# Reading an antibody interface on sulfite reductase

What are we trying to hold on to? The target is sulfite reductase from Desulfobacterales, an enzyme of sulfur metabolism, and the chain shown may be only one of its domains.

Target sequence: MAEATFQGKTFTIDEDGFLEDYETGKCEEWIQFVKDQEGIDELNDEHRKVLNVLQDYYEKNGIAPMVRVLSKVTKFKLKHIYELFPSGPGKGACKMAGLPKPTGCV

The binder is an antibody Fv, a heavy chain paired with a light chain, each numbered sequentially from its own first residue.

Starting heavy and light chains: VH: QVHLQQSGAELLRPGTSVKMSCKASGYTFIYFYIGWTKQRPGHGLEWIGDIFPEDGKTNYNEKFKGKATLTADKSSSTAYMQFSSLTSEDSAIYYCARSLTAYSRRRAYAYWGQGTSVTVSS VL: DIILTQDELSNPVTSGESVSISCRSSKSLYLEDGLALLNWFLQRPGQSPQLLIYLSVVRFSGVSDRFSGSGSGTDFTLEISRVKAEDVGVYYCQQIRDNTFTFGGGTKLEIK

Where does it sit? On a patch of helices and loops. The third heavy CDR loop, CDR-H3, lies over target Q37, E38 and P86, while the first two light CDR loops, CDR-L1 and CDR-L2, cover target L78, K79, Y82 and E83. The patch is mixed: greasy and aromatic surface, with charges of both signs close by.

Every structure and every binding outcome here is a computer prediction made from modelled complexes; nothing has been measured. Each mutant is built on the best design so far, which we call the reference.

## 1. Light D98→S

What is the expected binding outcome of light D98→S? Probably unchanged binding, so the reference stays as it is. D98 sits in CDR-L3, and in the model it has no lasting contact with the target. Neither does the serine. The mutation removes a negative charge, but apparently at a place too remote from the target for that to matter.

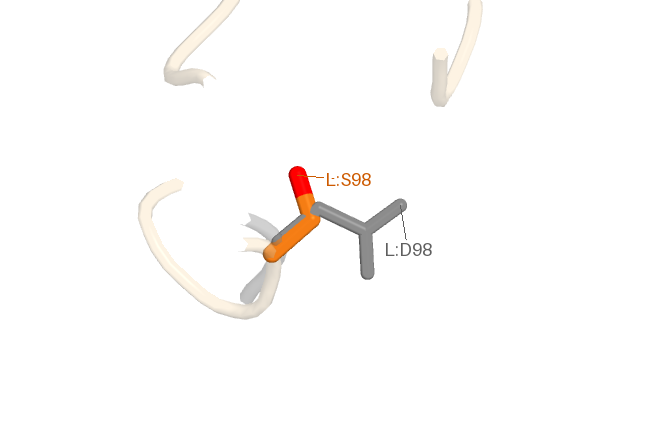
Light D98→S, with the old side chain in gray and the new one in orange; no target residue is close enough to be drawn in blue. Dashes in these pictures mark polar contacts in a single prediction; only those that persist from model to model count as bonds in the text.

## 2. Heavy A102→Y

Does heavy A102→Y make this binder stickier to the target? No, it is predicted to be far less sticky, and the reference stays. A102, in CDR-H3, lies against target Q37, and the two share a backbone-to-backbone hydrogen bond. With tyrosine the model no longer places the residue reliably. Size is the likely problem: a large ring replaces a single methyl group where the loop runs close to the target.

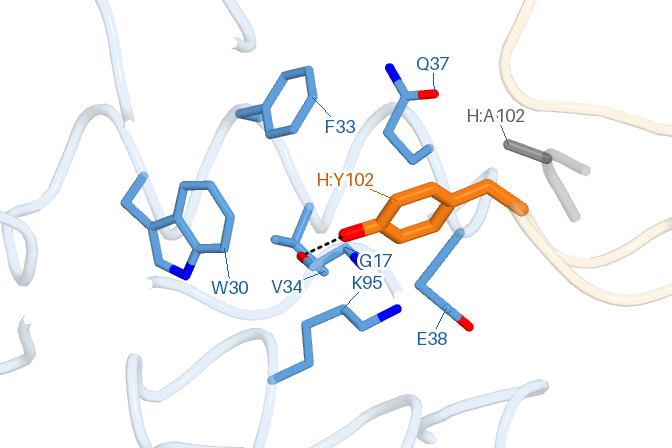
Heavy A102→Y, drawn with target residues including F33, Q37, E38 and K95.

## 3. Heavy A102→S / R106→L

How does heavy A102→S / R106→L change affinity for the target? It probably raises it, and this mutant becomes the reference. Both positions are in CDR-H3. S102 keeps the backbone pairing with target Q37 and adds a hydrogen bond from its side chain to the Q37 backbone. R106 had no steady partner; L106 rests on target S87. Heavy Y31, F32 and Y103 also gain contacts, with target F33, G39 and S87, while heavy R107 gives up its hydrogen bond to the P86 backbone and light D33 leaves L78. A small polar side chain plausibly suits position 102, but the mutations came together, so neither can claim the gain.

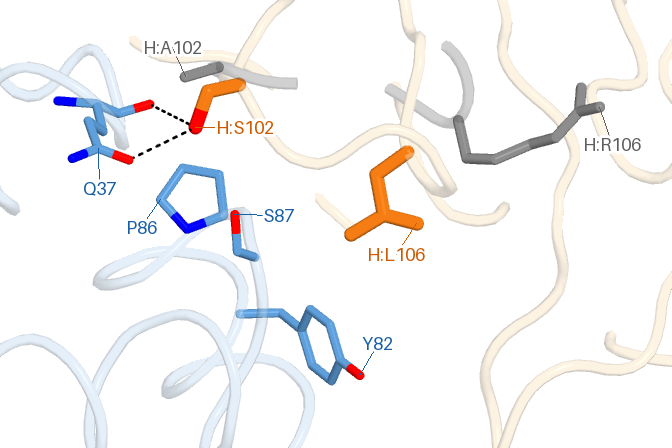
Heavy A102→S and R106→L, drawn with target Q37, Y82, P86 and S87.

## 4. Heavy T101→S

Tell me whether heavy T101→S compromises binding. It doesn't: binding is predicted to stay intact, with no real gain, so the reference keeps T101. This CDR-H3 residue touches target E38 and P86 and hydrogen-bonds to S87. Serine keeps P86 and the hydrogen bond but loses E38, which heavy F32 picks up. Light D33 and L35 gain L78 and K79, while light E32 loses a hydrogen bond to Y82. The small losses and gains seem to balance.

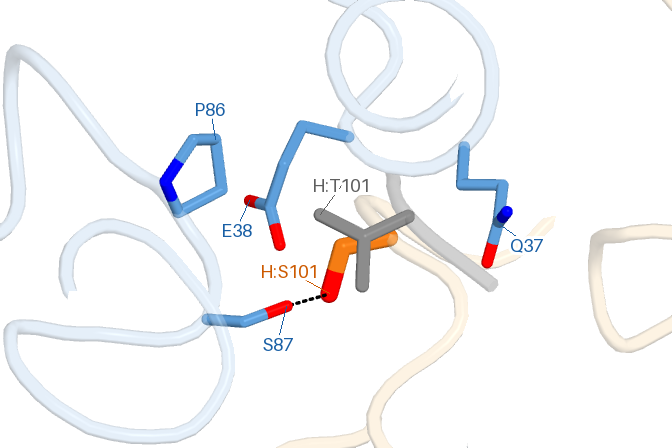
Heavy T101→S, drawn with target Q37, E38, P86 and S87.

## 5. Heavy T101→S / light L31→F

Does heavy T101→S / light L31→F sacrifice binding strength? No, strength is predicted to improve, and this mutant becomes the reference. S101 now rests on both P86 and S87 of the target and keeps its hydrogen bond to S87. Light F31, in CDR-L1, only grazes target Y82, as L31 did. Around them, heavy L106 reaches Y82, F32 moves from G39 to E38, Y31 leaves F33, and S102 trades its backbone pairing with Q37 for a hydrogen bond to E38. Since T101→S alone changed little, the gain seems to need F31, though F31's own contact doesn't show why.

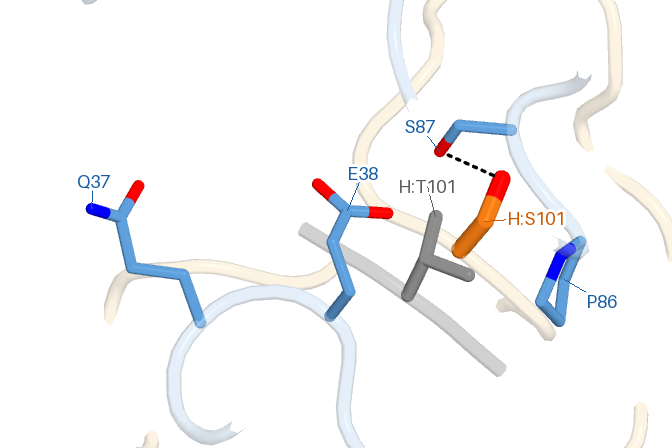
Heavy T101→S, drawn with target Q37, E38, P86 and S87.

## 6. Heavy T28→L

What is the expected binding outcome of heavy T28→L? Probably diminished binding, so the reference stays. T28, in CDR-H1, merely brushes target D36. L28 presses against target F33 and Q37, and its backbone hydrogen-bonds to Q37, which sounds like progress. But the whole binder shifts. Heavy Y31 swaps Q37 for I13, D14 and E15, F32 loses E38, and S101 loses P86. The bulkier, greasy side chain probably gains its own contacts at the expense of its neighbors'.

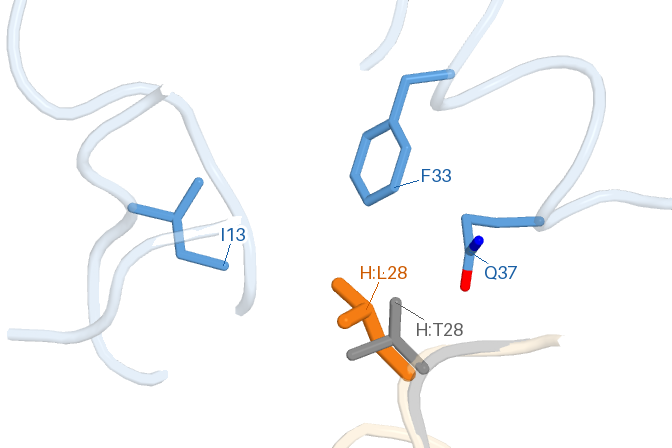
Heavy T28→L, with the old binder laid onto the new pose, drawn with target I13, F33 and Q37.

## 7. Heavy S99→T / Y103→S / A108→N

Does heavy S99→T / Y103→S / A108→N make this binder stickier to the target? Yes, stickier by prediction, and the triple mutant becomes the reference. All three positions are in CDR-H3. Residues 99 and 108 have no steady target contact before or after. Y103 touches target S87 and K91; S103 keeps only S87. Heavy F32, meanwhile, exchanges Q37 for G39. On contacts alone this looks no better than before, so they don't explain the gain, and it can't be assigned to any one of the three.

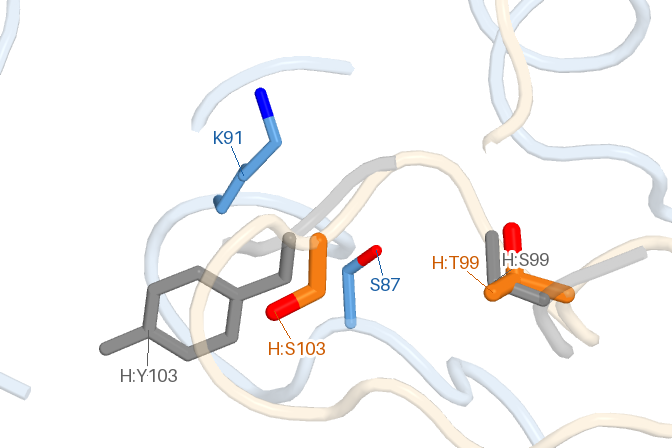
Heavy Y103→S and S99→T, drawn with target S87 and K91.

## 8. Heavy Y31→S / light Y54→L

How does heavy Y31→S / light Y54→L change affinity for the target? It probably lowers it, and by a large margin, so the reference stays. Heavy Y31, in CDR-H1, rests on target Q37; S31 holds nothing steadily. Light Y54, a framework residue, hydrogen-bonds through its side chain to the Y82 backbone. Leucine has no polar group to do that, and only skims P86. The pose shifts as well: heavy F32 leaves E38 and G39, and S101 leaves P86, although T28 gains hydrogen bonds to Q37 and S103 meets K91. Which mutation costs more remains open.

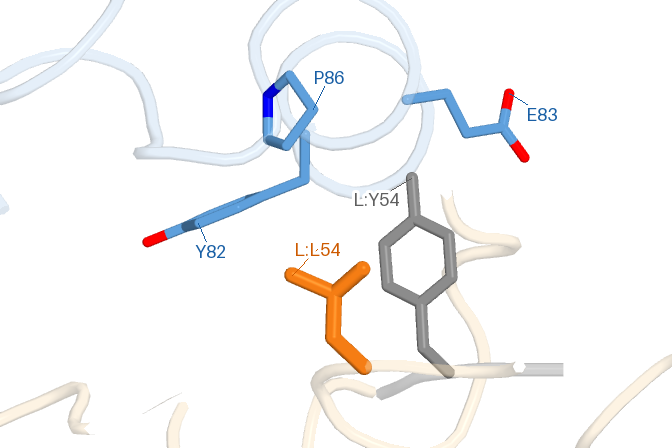
Light Y54→L, drawn with target Y82, E83 and P86.

## 9. Heavy Y31→T / light V57→E / light V58→F

Tell me whether heavy Y31→T / light V57→E / light V58→F compromises binding. Yes, badly, according to the prediction, and the reference stays. In the reference, heavy Y31 touches target Q37, while the CDR-L2 valines lie on K79, with V58 also reaching E83. In the mutant none of the three new residues is placed reliably. Glutamate near K79 might look attractive on charge, but E83 is close too, and may repel it. The model can't tell us which change does the harm.

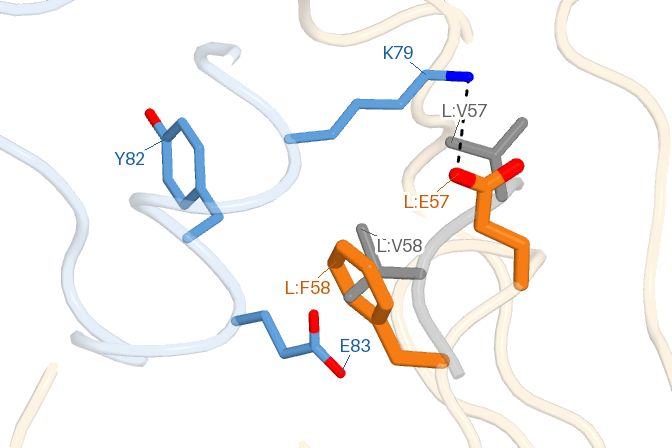
Light V58→F and V57→E, drawn with target K79, Y82 and E83.

## 10. Light F31→S

Does light F31→S sacrifice binding strength? Yes, a great deal of it by prediction, so the reference keeps F31. In the current reference this CDR-L1 ring lies against target Y82. Serine makes no steady contact. Heavy L106 also comes away from Y82, light E32 from L78, and light L35 from K79; a new hydrogen bond from light D33 to Y82 doesn't make up for it. The simplest reading is that an aromatic target residue loses its aromatic partner. This time the mutation stands alone, so the loss belongs to it.

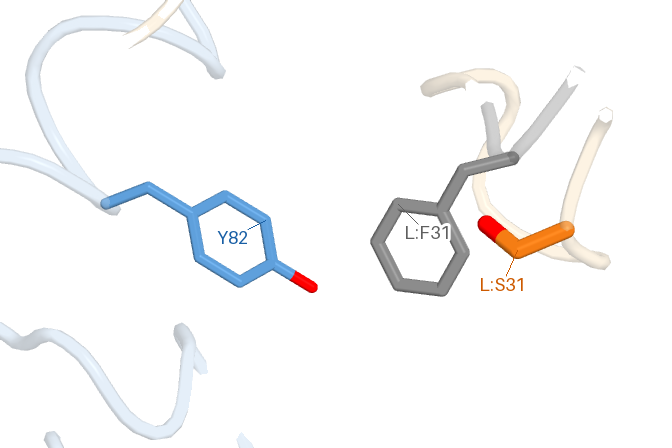
Light F31→S, drawn with target Y82.

## 11. Heavy S101→T

What is the expected binding outcome of heavy S101→T, which restores the original residue? Probably diminished binding, so serine stays in the reference. T101 keeps P86 and the hydrogen bond to S87, and regains E38, but no longer rests on S87. Heavy S103 leaves S87 too, and S102 gives up its hydrogen bond to E38 for the backbone pairing with Q37. Heavy F32 moves from E38 to Q37, and Y31 gains F33. Threonine's extra methyl may crowd the loop. The two residues ranked about level earlier, so the preference appears to depend on the surrounding design.

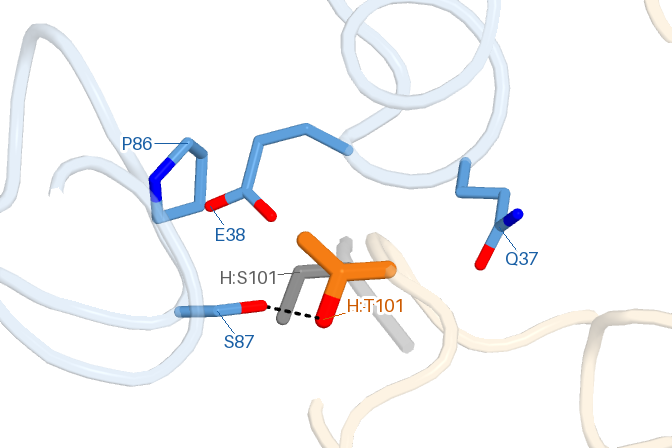
Heavy S101→T, drawn with target Q37, E38, P86 and S87.

## 12. Heavy Y31→R / light L35→I

Does heavy Y31→R / light L35→I make this binder stickier to the target? No, far less sticky by prediction, and the reference stays. Heavy R31 only skims target I13, G17 and Q37, where Y31 rested firmly on Q37. Light I35, in CDR-L1, keeps L78 and K79 but loses Y82, perhaps because its branched side chain reaches less far than leucine's. Heavy F32 also loses E38 and G39, and S101 loses P86. The two mutations can't be separated here.

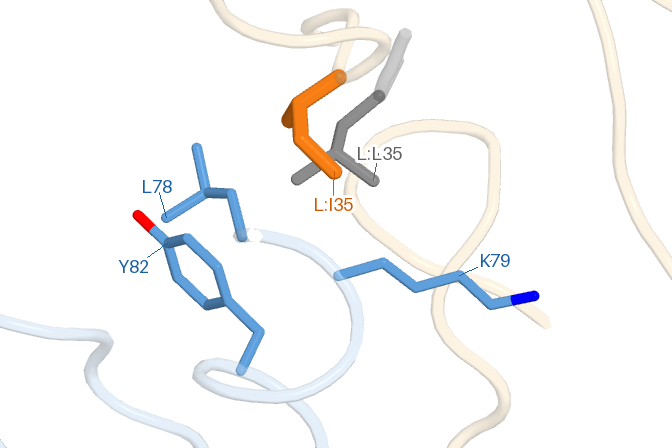
Light L35→I, drawn with target L78, K79 and Y82.

## 13. Heavy Y31→N

How does heavy Y31→N change affinity for the target? It probably leaves it unchanged, so the reference keeps tyrosine. N31 still rests on target Q37, and nearby T28 gains a hydrogen bond to D36. Asparagine is smaller than tyrosine, but its polar side chain seems compatible with the polar glutamine. The ring at position 31, then, does not look essential.

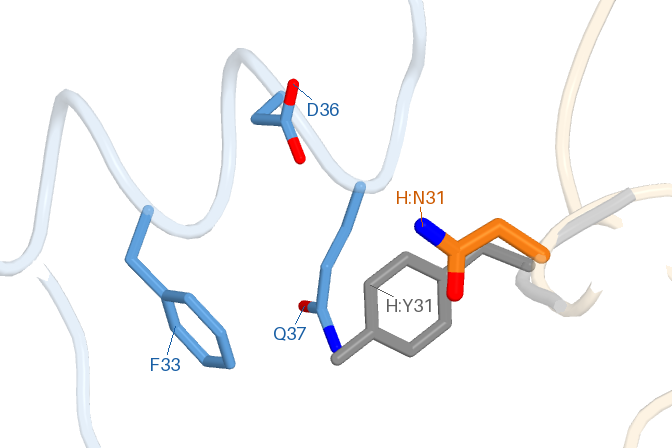
Heavy Y31→N, drawn with target F33, D36 and Q37.

## 14. Heavy F32→W / L100→P / L106→Y

Tell me whether heavy F32→W / L100→P / L106→Y compromises binding. Yes, severely, by prediction, and the reference stays. W32, in CDR-H1, hydrogen-bonds to target Q37 and touches Q37 and E38, but gives up G39. P100 keeps P86 and gains a backbone hydrogen bond to S87. Y106 only grazes Y82, where L106 had rested. The pose shifts: T28 bonds to Q37, Y31 moves from Q37 to I13, and S101 loses both P86 and its hydrogen bond to S87. The added bulk at 32 may contribute, but three mutations share the blame.

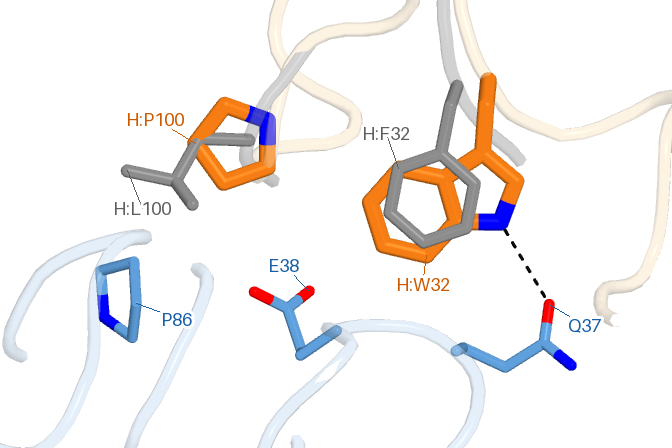
Heavy F32→W and L100→P, with the old binder laid onto the new pose, drawn with target Q37, E38 and P86.

## 15. Heavy S101→Y / S103→E / light E32→D

Does heavy S101→Y / S103→E / light E32→D sacrifice binding strength? Yes, a large amount by prediction, and the reference stays. Before, heavy S101 touches target P86 and S87 and hydrogen-bonds to S87, S103 also rests on S87, and light E32 lies on L78. Afterwards the model places none of the three with confidence. A bulky tyrosine in place of a snug serine is a plausible culprit, but nothing isolates it.

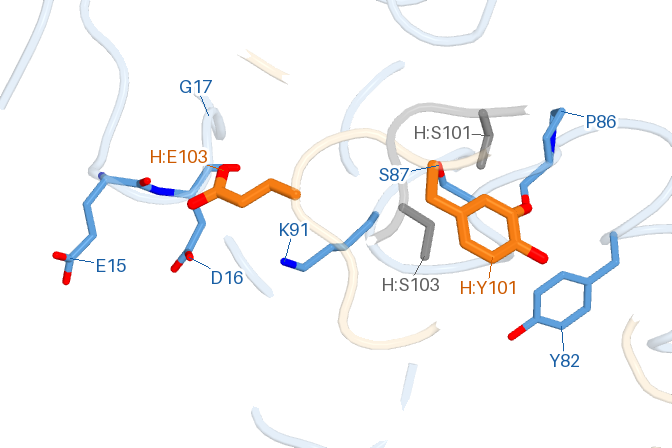
Heavy S101→Y and S103→E, drawn with target residues including Y82, P86, S87 and K91.

## 16. Heavy L100→V / S101→L

What is the expected binding outcome of heavy L100→V / S101→L? Probably much diminished binding, so the reference stays. L100 covers target P86, and S101 sits beside it on P86 and S87. Neither replacement is placed reliably. Leucine at 101 is larger than serine and cannot form the side-chain hydrogen bonds that serine can, which may hurt near S87. The shorter valine could matter as well.

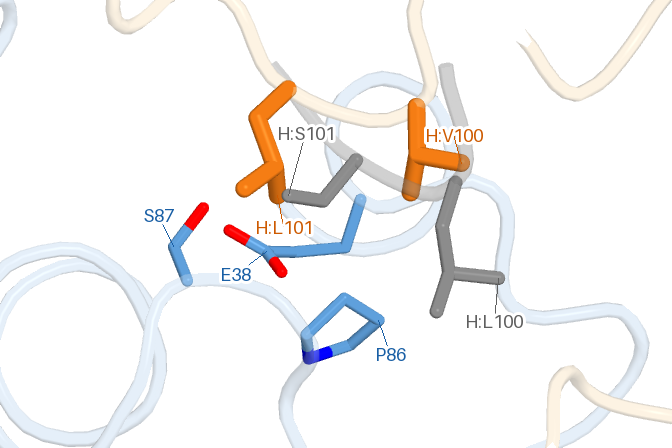
Heavy S101→L and L100→V, drawn with target E38, P86 and S87.

## 17. Heavy F32→L

Does heavy F32→L make this binder stickier to the target? Yes, stickier by prediction, and this mutant becomes the reference. It looks odd at first: F32 rested on target E38 and G39, while L32 only skims Q37, E38 and G39. The gains are next door, where heavy T28 hydrogen-bonds to D36 and the S103 backbone hydrogen-bonds to S87. A smaller side chain may let the neighboring loops settle better. The T28 bond alone is a weak explanation, since it also appeared with N31, without a gain.

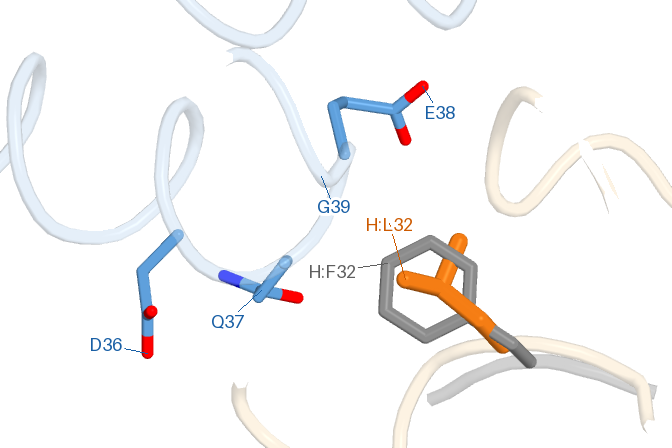
Heavy F32→L, drawn with target D36, Q37, E38 and G39.

## 18. Heavy R98→M / S101→L / light V57→E

How does heavy R98→M / S101→L / light V57→E change affinity for the target? It probably lowers it, by a wide margin, so the reference stays. Heavy R98, in CDR-H3, barely meets target G39, S101 holds P86 and S87, and light V57 lies on K79. None of the replacements settles into a trustworthy position. L101 again swaps a small polar group for a larger greasy one, a likely handicap, but the mutations can't be told apart.

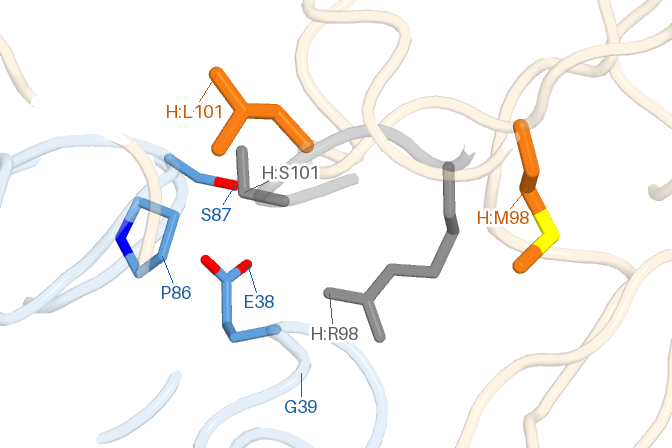
Heavy S101→L and R98→M, drawn with target E38, G39, P86 and S87.

## What does this target want?

The best design is the F32→L mutant, which carries all the earlier accepted mutations and is predicted to bind far better than the start.

Final heavy and light chains: VH: QVHLQQSGAELLRPGTSVKMSCKASGYTFIYLYIGWTKQRPGHGLEWIGDIFPEDGKTNYNEKFKGKATLTADKSSSTAYMQFSSLTSEDSAIYYCARTLSSSSRLRNYAYWGQGTSVTVSS VL: DIILTQDELSNPVTSGESVSISCRSSKSLYFEDGLALLNWFLQRPGQSPQLLIYLSVVRFSGVSDRFSGSGSGTDFTLEISRVKAEDVGVYYCQQIRDNTFTFGGGTKLEIK

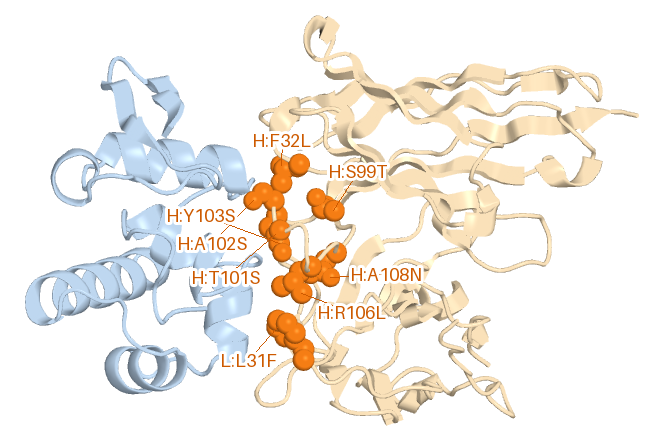
The whole final complex, with the target in pale blue, the binder in pale orange, and the side chains that differ from the start as orange spheres.

So which positions carry the interface? On the heavy chain, the tip of CDR-H3. Around target P86 and S87 the predictions favor a small serine at 101: threonine ranks level in one background and worse in another, and tyrosine and leucine appear only in mutants that fail badly in combination. At 102, tyrosine alone is very costly; serine is in the best design, though it arrived with L106. Leucine at 100 covers P86, and leucine at 106 meets Y82. Their replacements were tried only in groups, so those preferences are less certain.

In CDR-H1, the predictions favor keeping threonine at 28, near D36, over leucine, and leucine at 32 over phenylalanine. Position 31 accepts tyrosine or asparagine about equally; serine, threonine and arginine appear only in losing combinations.

On the light chain, the clearest request is an aromatic ring at 31, against target Y82. Leucine at 35, tyrosine at 54 and valines at 57 and 58 complete the modelled contact with L78, K79, Y82 and E83. Glutamate at 57 appears in two poor combinations, so its opposite charge to K79 is no safe argument for it. Position 98, away from the target, seems indifferent.

What should we avoid? Chiefly bulk where CDR-H3 runs close to the target, and the loss of the light-chain ring over Y82. And we should be wary of counting contacts: T28→L gains some and is predicted to bind worse, while F32→L loosens its own and is predicted to bind better. What the predictions favor is a set of loops that fit together.